The starting design was an antibody Fv set against a mostly helical face of the transcription antitermination protein NusB from a Gammaproteobacteria bacterium. All structures and binding effects described here were computed, and none is an experimental result.

Target sequence: MSLKPSHRRKARHYAVQAIYQWQMSGNELADIENQFIETINPKKVEVPFFLELLRGTLTQLNELDETIKPHVDREVDLIDPVERAILRLSVFELSQRHDIPYKVVINEALELAKIFGAEEGHKYVNGVLDKVAKQLRPLEIRT

Starting design: VH: QITLKESGPTLVKPTQTLTLTCTVSGFSLTKYGVHWIRQPPGKALEWLGVILSNGNKLYNAAFMSRLTITKDNSKNQVVLTMNNMDPVDTATYYCARTSSKILQLVYWGQGTLVTVSS VL: DIQMTQSPSSLSASVGDRVTITCKASQDVVLMLAWYQQKPGKAPKLLIYDVDRRFTGVPDRFSGSGYGTDFTFTISSLQPEDIATYFCQQNILFRYTFGQGTKLEIK

Predicted structure:
């Protein structure tokens, strides 16, 4: 079934919420997954994309954090939990979804930061992701 | 048979510290967080904070300087402590939990009215 | 913080009437908006979550809709037992903000 771009955007919204919930509560991934699957309306949200984002981010957490670490001024666990969730999600997309242009991934991350984050959070997220994209997508980026 | 019940004093003097206990039954505090919400008479509900399954706490910024939430998993108790009470803090205090299937507060205690007056 | 503003603050209607209550969020709350019913002396009861999803056991006369920052709660045919205060709530990232409530009375 082909779904609208807004369904994919809403999948990212739920994915940030679920990753944040995991970061703060430490609940099992399966329990969080089941709660969100029961809640999400598949007529409005691309559920397979939500599951890919959630599972992919949390099962590769160490690798994602190592990719983020050189580009931040503090330990990843000391980054604001909302910005941390957005960064983890977006670095997963940059590293695993090469069919999504890096500019789209970064733009969606900025929109997530505006919705979920503090007033200045989108600038921080943009700065980190610009650096990560140079590392992960060098052929896609032109000088 | 999920239940939550608030207990503690119903009258507190200004400047005193309020301590309320939420006693839970039918679920584990290691699996679910417990929220505290209050409602001043005739006014909107105000979320105070949550203690999560792993013990992490989130507080409403408006209250965080005088609010502490703790728990004892083995006693099935969650404790709200609020310092420096004022007559504007007069409210019904609730503890509540989400369901296993949605993110909203579904299971609520009956509430306990706390009056702050000299 | 996200402010939730309801309108009206109170209303009276007759049994069988269609009742509409609105809620405005100070920013986009995505789909994370709920409606509660509270009767005097009782704890709130969840009716609608995620804008338009009815909670288990809630009659189909209760519905929700909305777009952007503007949300609507509707009782299609008012019943005597629907006397209560109704309020909206957002739950972005475990942080809950509630509307001030709408007191519904029956003529």
């Amino acid at each position: 079934m082909s779904l609208k771009p807004s369904h994919r955007r809403k999948a990212r919204h739920y994915a940030v919420q679920a990753i944040y919930q995991w970061q703060m509560s430490g609940n099992e991934l399966a329990d969080i997954e089941n709660q969100f699957i029961e809640t999400i309306n598949p007529k409005k949200v691309e559920v397979p994309f939500f599951l890919e984002l959630l599972r992919g981010t949390l099962t590769q957490l160490n690798e994602l954090d190592e990719t983020i670490k050189p580009h931040v001024d503090r330990e990843v666990d000391l980054i604001d939990p909302v910005e941390r969730a957005i960064l983890r999600l977006s670095v997963f997309e940059l590293s695993q979804r090469h069919d999504i242009p890096y500019k789209v991934v970064i733009n969606e991350a900025l929109e997530l930061a505006k919705i979920f984050g503090a007033e200045e959070g989108h600038k921080y997220v943009n700065g980190v992701l610009d650096k990560v994209a140079k590392q992960l997508r060098p052929l896609e980026i032109r000088t | 048979q999920i239940t939550l019940k608030e207990s503690g004093p119903t009258l507190v003097k200004p400047t005193q510290t309020l301590t309320l206990t939420c006693t839970v039954s039918g679920f584990s505090l290691t699996k679910y967080g417990v929220h505290w919400i209050r409602q001043p008479p005739g006014k909107a509900l105000e979320w105070l904070g949550v203690i999560l399954s792993n013990g992490n706490k989130l507080y409403n910024a408006a209250f965080m300087s005088r609010l502490t939430i703790t728990k004892d998993n083995s006693k099935n108790q969650v404790v709200l402590t609020m310092n420096n009470m004022d007559p504007v803090d007069t409210a019904t205090y609730y503890c509540a939990r989400t369901s296993s299937k949605i993110l909203q507060l579904v299971y609520w205690g009956q509430g306990t009215l706390v009056t702050v007056s000299s | 913080d996200i402010q939730m503003t309801q309108s009206p603050s109170s209303l009276s209607a007759s049994v069988g009437d269609r009742v509409t209550i609105t809620c405005k969020a100070s920013q986009d709350v995505v789909l994370m908006l709920a409606w509660y019913q509270q009767k005097p002396g009782k704890a709130p009861k969840l009716l609608i979550y995620d804008v338009d999803r009815r909670f288990t056991g809630v009659p189909d006369r209760f519905s929700g809709s909305g777009y952007g920052t503007d949300f609507t709660f509707t009782i299609s045919s008012l019943q005597p037992e629907d006397i209560a205060t109704y309020f909206c709530q957002q739950n972005i990232l475990f942080r809950y903000t509630f509307g001030q409530g709408t007191k519904l009375e029956i003529k």

Binder residues are marked HC (heavy chain) or LC (light chain) and numbered sequentially along each chain; unmarked residues belong to NusB. CDR-H2 lay against the target from Met24 to Asn27, and CDR-H3 against the helix from Gln35 to Thr39. CDR-L1 and CDR-L3 covered His13 to Gln21 along with Ile115 and Phe116, while CDR-L2 reached Tyr14, Thr39 and Lys44. Each mutant was built on, and compared with, the best design so far, called the template.

## Mutant 1: LC 28 and 93

LC p.Asp28Trp with LC p.Leu93Val gave a far poorer predicted binder. LC Leu93 had touched Gln17, Tyr20, Val82 and Phe116, its backbone hydrogen-bonding to Gln17. The shorter valine lost that bond and no longer reached Val82 or Phe116, suggesting an underfilled hydrophobic patch. The tryptophan found no stable partner.

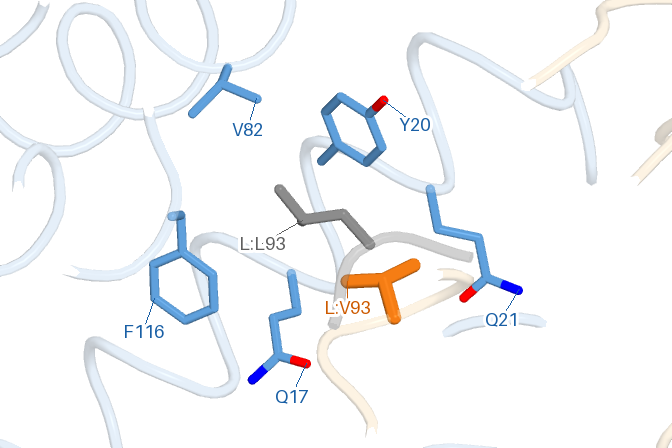
LC p.Leu93Val near Gln17, Tyr20, Val82 and Phe116, with the old side chain gray, the new one orange and target residues blue. In every panel, a dashed line is a polar contact in that particular model; the discussion ignores those that don't recur across predictions.

## Mutant 2: HC 103 and LC 94

With HC p.Leu103Trp and LC p.Phe94Ser, predicted affinity decreased sharply. The serine hydrogen-bonded to Gln21 but gave up the ring's packing against Tyr20 and Gln21. The tryptophan kept Gln35 and Phe36 and added Gln21. Either lost aromatic surface or added bulk may have been costly.

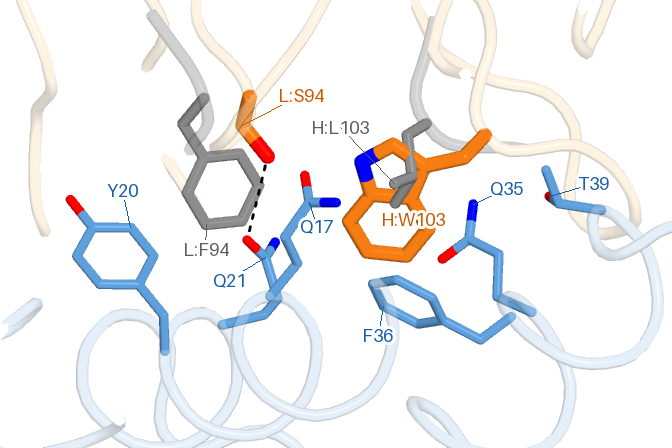
HC p.Leu103Trp and LC p.Phe94Ser with Tyr20, Gln21, Gln35 and Phe36.

## Mutant 3: HC 58 and LC 32

The pair HC p.Leu58Gln and LC p.Met32Phe was computed to be favorable and entered the template. The methionine had rested on Tyr14 and Gln17; phenylalanine also reached His13 and Phe116, plausibly because a flat ring suited these aromatic neighbors. HC Gln58 preserved the contact with Met24 and added a hydrogen bond to Tyr20, so either replacement could have helped.

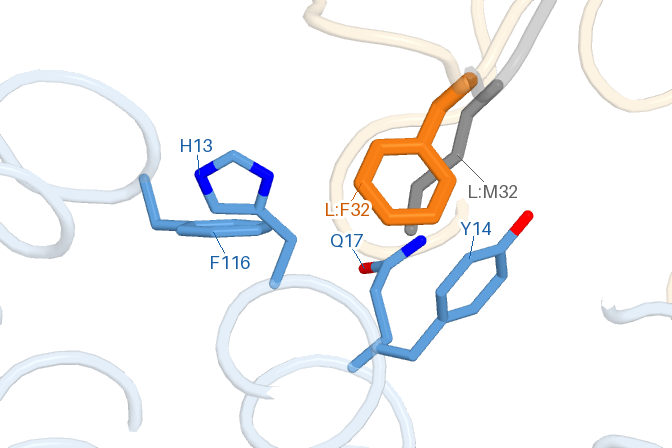
LC p.Met32Phe among His13, Tyr14, Gln17 and Phe116.

## Mutant 4: HC 52 and LC 53

After HC p.Leu52Trp and LC p.Arg53Asn, predicted affinity increased, and both were carried forward. Tryptophan lay on Met24 and Ser25 as leucine had, while HC Ser53 and HC Asn54 gained hydrogen bonds to the Ser25 backbone, hinting at a better-seated loop. The asparagine only grazed Thr39 and Asn41, losing the arginine's bonds to the Thr39 and Ile40 backbone.

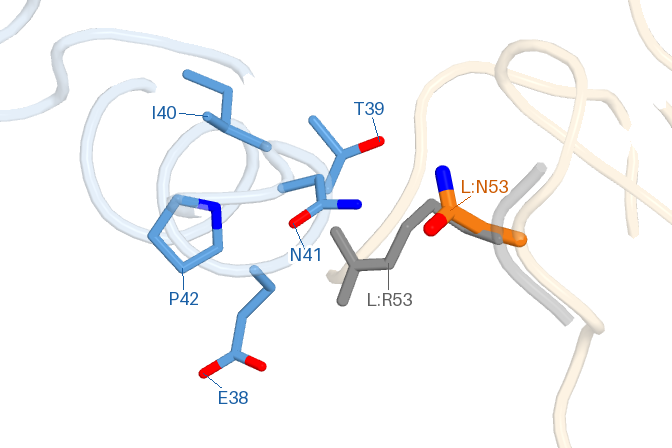
LC p.Arg53Asn beside Thr39, Ile40 and Asn41.

## Mutant 5: HC 53 and LC 52

Combining HC p.Ser53Trp with LC p.Asp52Trp was computed to be strongly unfavorable. HC Trp53 leaned on Gln21, Ser25 and Asn27 but lacked the serine's hydrogen bond to Asn27. LC Trp52 merely rested against Lys44, where aspartate had formed a salt bridge. Extra surface apparently could not replace matched polar partners.

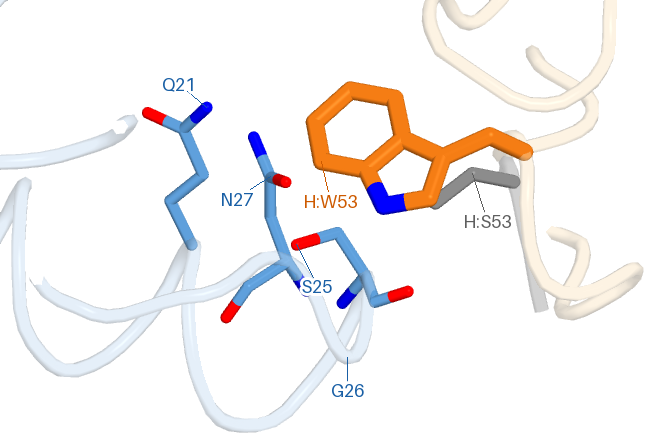
HC p.Ser53Trp near Gln21, Ser25 and Asn27.

## Mutant 6: HC 99 and LC 49

The mutant carrying HC p.Ser99Ile and LC p.Tyr49Phe was a much poorer predicted binder. The backbone hydrogen bond from HC Ser99 to Gln35 disappeared, perhaps because a branched side chain shifted the loop. LC Phe49 touched Thr39 just as the tyrosine had, although a cost from its missing hydroxyl could not be excluded.

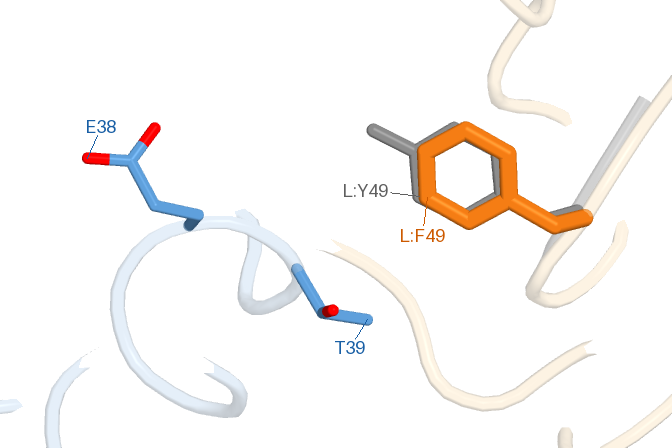
LC p.Tyr49Phe beside Glu38 and Thr39.

## Mutant 7: HC 58 and 103

HC p.Gln58Leu and HC p.Leu103Ile left predicted affinity essentially unchanged, and the template stood. Isoleucine met Gln35 and Phe36 like its isomer. HC Leu58 lost the Tyr20 hydrogen bond and the Met24 contact, suggesting that these mattered little, unless the two replacements offset each other.

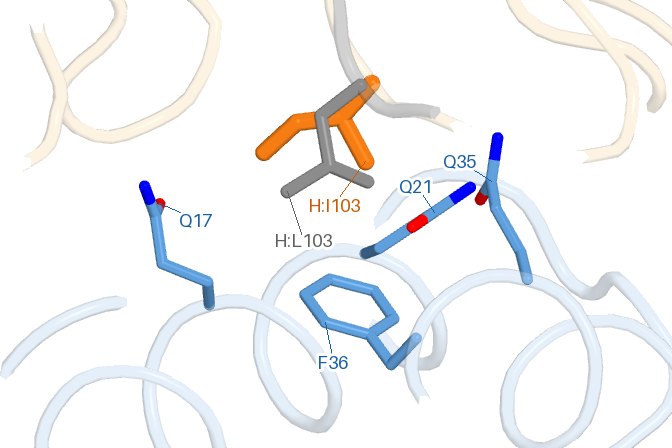
HC p.Leu103Ile with Gln35 and Phe36.

## Mutant 8: HC 56 and LC 49

Together, HC p.Asn56Val and LC p.Tyr49His were computed to be about neutral and were not kept. Valine could not reproduce the asparagine's hydrogen bond to the Met24 backbone, while histidine maintained the ring contact with Thr39. That bond seemed dispensable, as often happens when water can substitute.

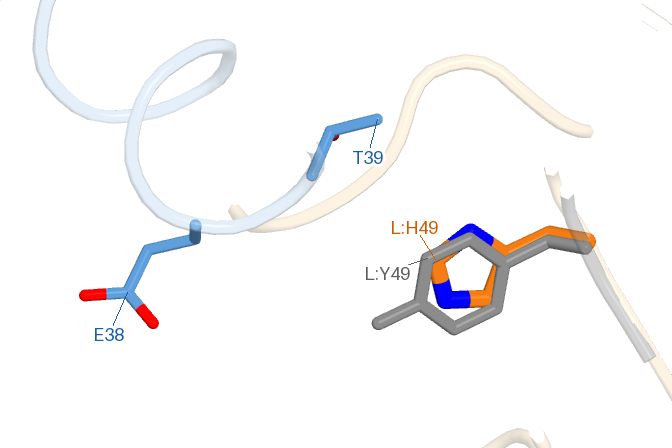
LC p.Tyr49His beside Glu38 and Thr39.

## Mutant 9: HC 98 and 103

HC p.Thr98Leu with HC p.Leu103Val produced a better predicted binder, which became the template. Valine retained Gln35 and Phe36 and gained a hydrogen bond from its backbone to Thr39, while the Glu38 contact passed from HC Lys101 to HC Ile102. HC Leu98, like the threonine, hardly met the target. The pair may have let CDR-H3 settle more closely along the helix.

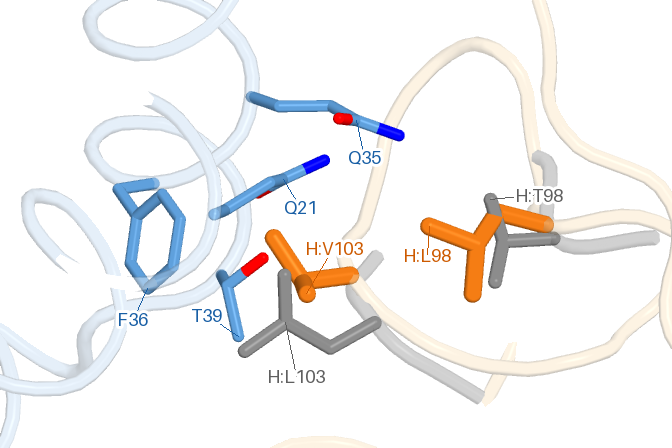
HC p.Leu103Val and HC p.Thr98Leu with Gln21, Gln35, Phe36 and Thr39.

## Mutant 10: HC 52 and LC 93

HC p.Trp52Thr and LC p.Leu93Ile brought a large decrease in predicted affinity. Isoleucine kept only Phe116, losing Tyr20, Val82 and the backbone bond to Gln17; branching next to the backbone probably fitted badly here. The threonine still touched Met24 and Ser25 and bonded to the Met24 backbone, but HC Asn54 lost its own bond there.

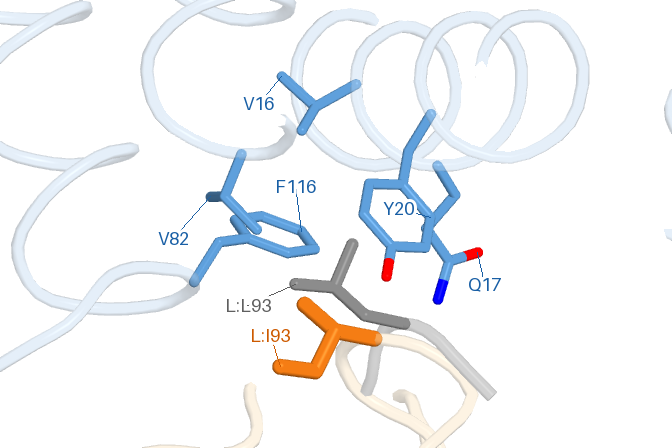
LC p.Leu93Ile near Gln17, Tyr20, Val82 and Phe116.

## Mutant 11: LC 28 and 53

With LC p.Asp28Trp and LC p.Asn53Ser, predicted affinity held about level, so neither was adopted. Tryptophan removed a negative charge close to Glu111 and lay against Ile115, while serine lost the asparagine's faint contacts. This tolerance pointed to LC Val93 as the likelier problem in mutant 1.

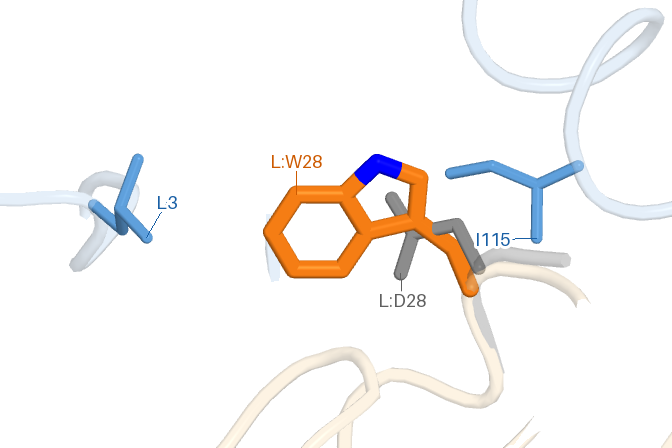
LC p.Asp28Trp with Leu3 and Ile115.

## Mutant 12: HC 56 and LC 94

HC p.Asn56Phe plus LC p.Phe94Ile made a poorer predicted binder. Isoleucine held on to Gln21 but not Tyr20, again suggesting a role for the aromatic ring. HC Phe56 rested on Met24 instead of bonding to its backbone, and the bond from HC Asn54 to that backbone also went.

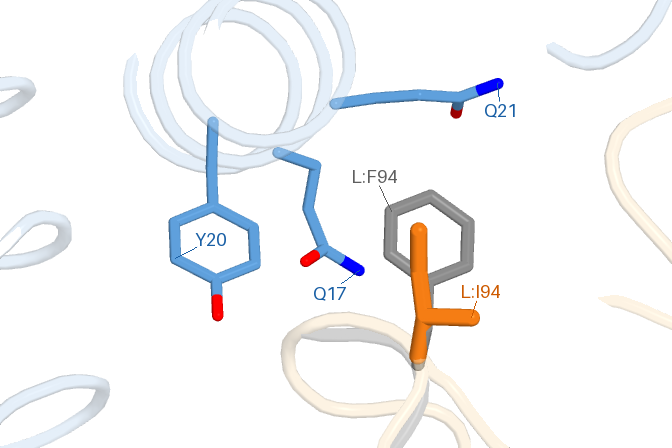
LC p.Phe94Ile with Gln17, Tyr20 and Gln21.

## Mutant 13: LC 93 and 94

Pairing LC p.Leu93Ile with LC p.Phe94Ser was computed to be unfavorable. This time isoleucine kept Tyr20, Val82 and Phe116, but it again lost the backbone bond to Gln17, which LC Ile92 picked up. Serine only brushed Tyr20, so the missing ring probably contributed.

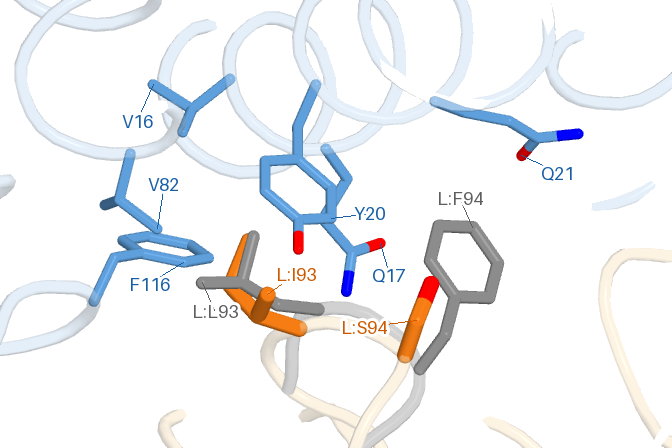
LC p.Leu93Ile and LC p.Phe94Ser with Gln17, Tyr20, Gln21, Val82 and Phe116.

## Mutant 14: HC 53 and LC 50

Following HC p.Ser53His and LC p.Asp50Ile, predicted affinity decreased steeply. Histidine preserved the serine's hydrogen bonds and added contact with Gly26 and Asn27. Isoleucine touched Tyr14 and Thr39 but could not hydrogen-bond to Tyr14 as aspartate had, and LC Leu31 also lost Tyr14. The LC replacement was therefore the stronger suspect.

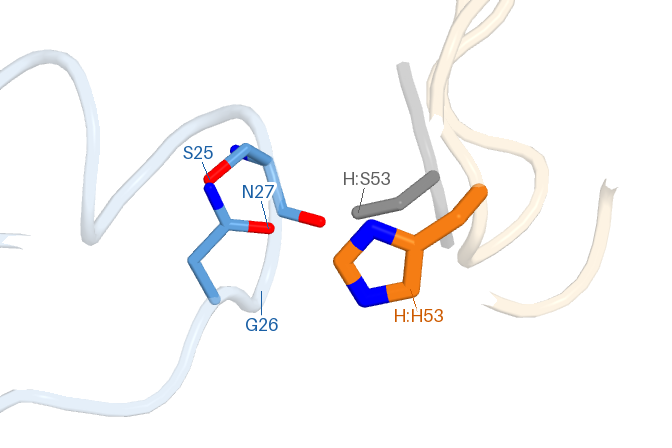
HC p.Ser53His beside Ser25, Gly26 and Asn27.

## Mutant 15: HC 52 and LC 95

HC p.Trp52Leu with LC p.Arg95Tyr yielded a poorer predicted binder. LC Arg95 had hydrogen-bonded to Tyr20, whereas the new tyrosine made no lasting contact. Leucine still met Met24 and Ser25, though with a smaller side chain. Either change could have been responsible.

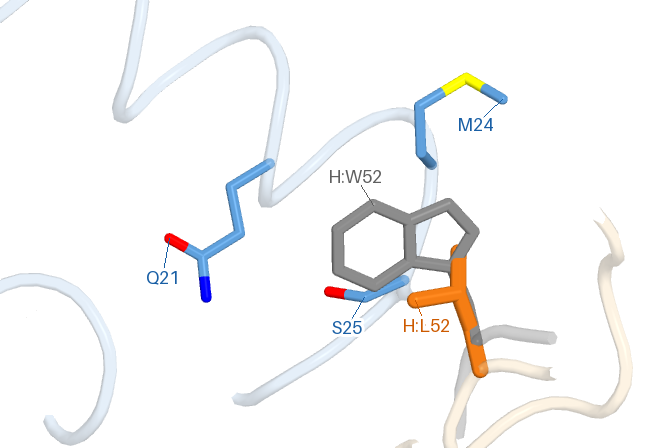
HC p.Trp52Leu with Gln21, Met24 and Ser25.

## The final template and what NusB favored

Mutant 9 was the best overall, a far better predicted binder than the start, with a confidently modelled interface. It carried HC p.Leu52Trp, HC p.Leu58Gln, HC p.Thr98Leu, HC p.Leu103Val, LC p.Met32Phe and LC p.Arg53Asn.

Final design: VH: QITLKESGPTLVKPTQTLTLTCTVSGFSLTKYGVHWIRQPPGKALEWLGVIWSNGNKQYNAAFMSRLTITKDNSKNQVVLTMNNMDPVDTATYYCARLSSKIVQLVYWGQGTLVTVSS VL: DIQMTQSPSSLSASVGDRVTITCKASQDVVLFLAWYQQKPGKAPKLLIYDVDNRFTGVPDRFSGSGYGTDFTFTISSLQPEDIATYFCQQNILFRYTFGQGTKLEIK

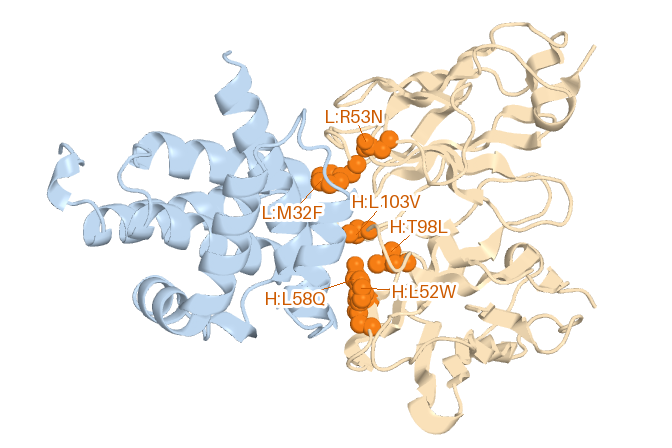
The final complex, with NusB pale blue, the binder pale orange and side chains that differ from the start as orange spheres.

Because replacements came in pairs, preferences at single positions remained inferences. The predictions favored well-fitted hydrophobic side chains over the target's aromatic residues: phenylalanine at LC 32 against His13, Tyr14 and Phe116, leucine at LC 93 against Tyr20, Val82 and Phe116, and phenylalanine at LC 94 against Tyr20. On the heavy chain they favored tryptophan at HC 52 over Met24 and Ser25, and a compact aliphatic residue at HC 103 by Gln35 and Phe36, accompanied by HC Leu98.

Around this core, they favored keeping polar partners: LC Asp50 for Tyr14, LC Asp52 for Lys44, LC Arg95 for Tyr20, HC Ser53 for Asn27, and a small residue at HC 99 whose backbone could reach Gln35. LC 28, LC 53 and HC 58 appeared more permissive. The predictions disfavored mutants that put a beta-branched residue at LC 93, removed the ring at LC 94, or traded the CDR-L2 aspartates for hydrophobic bulk.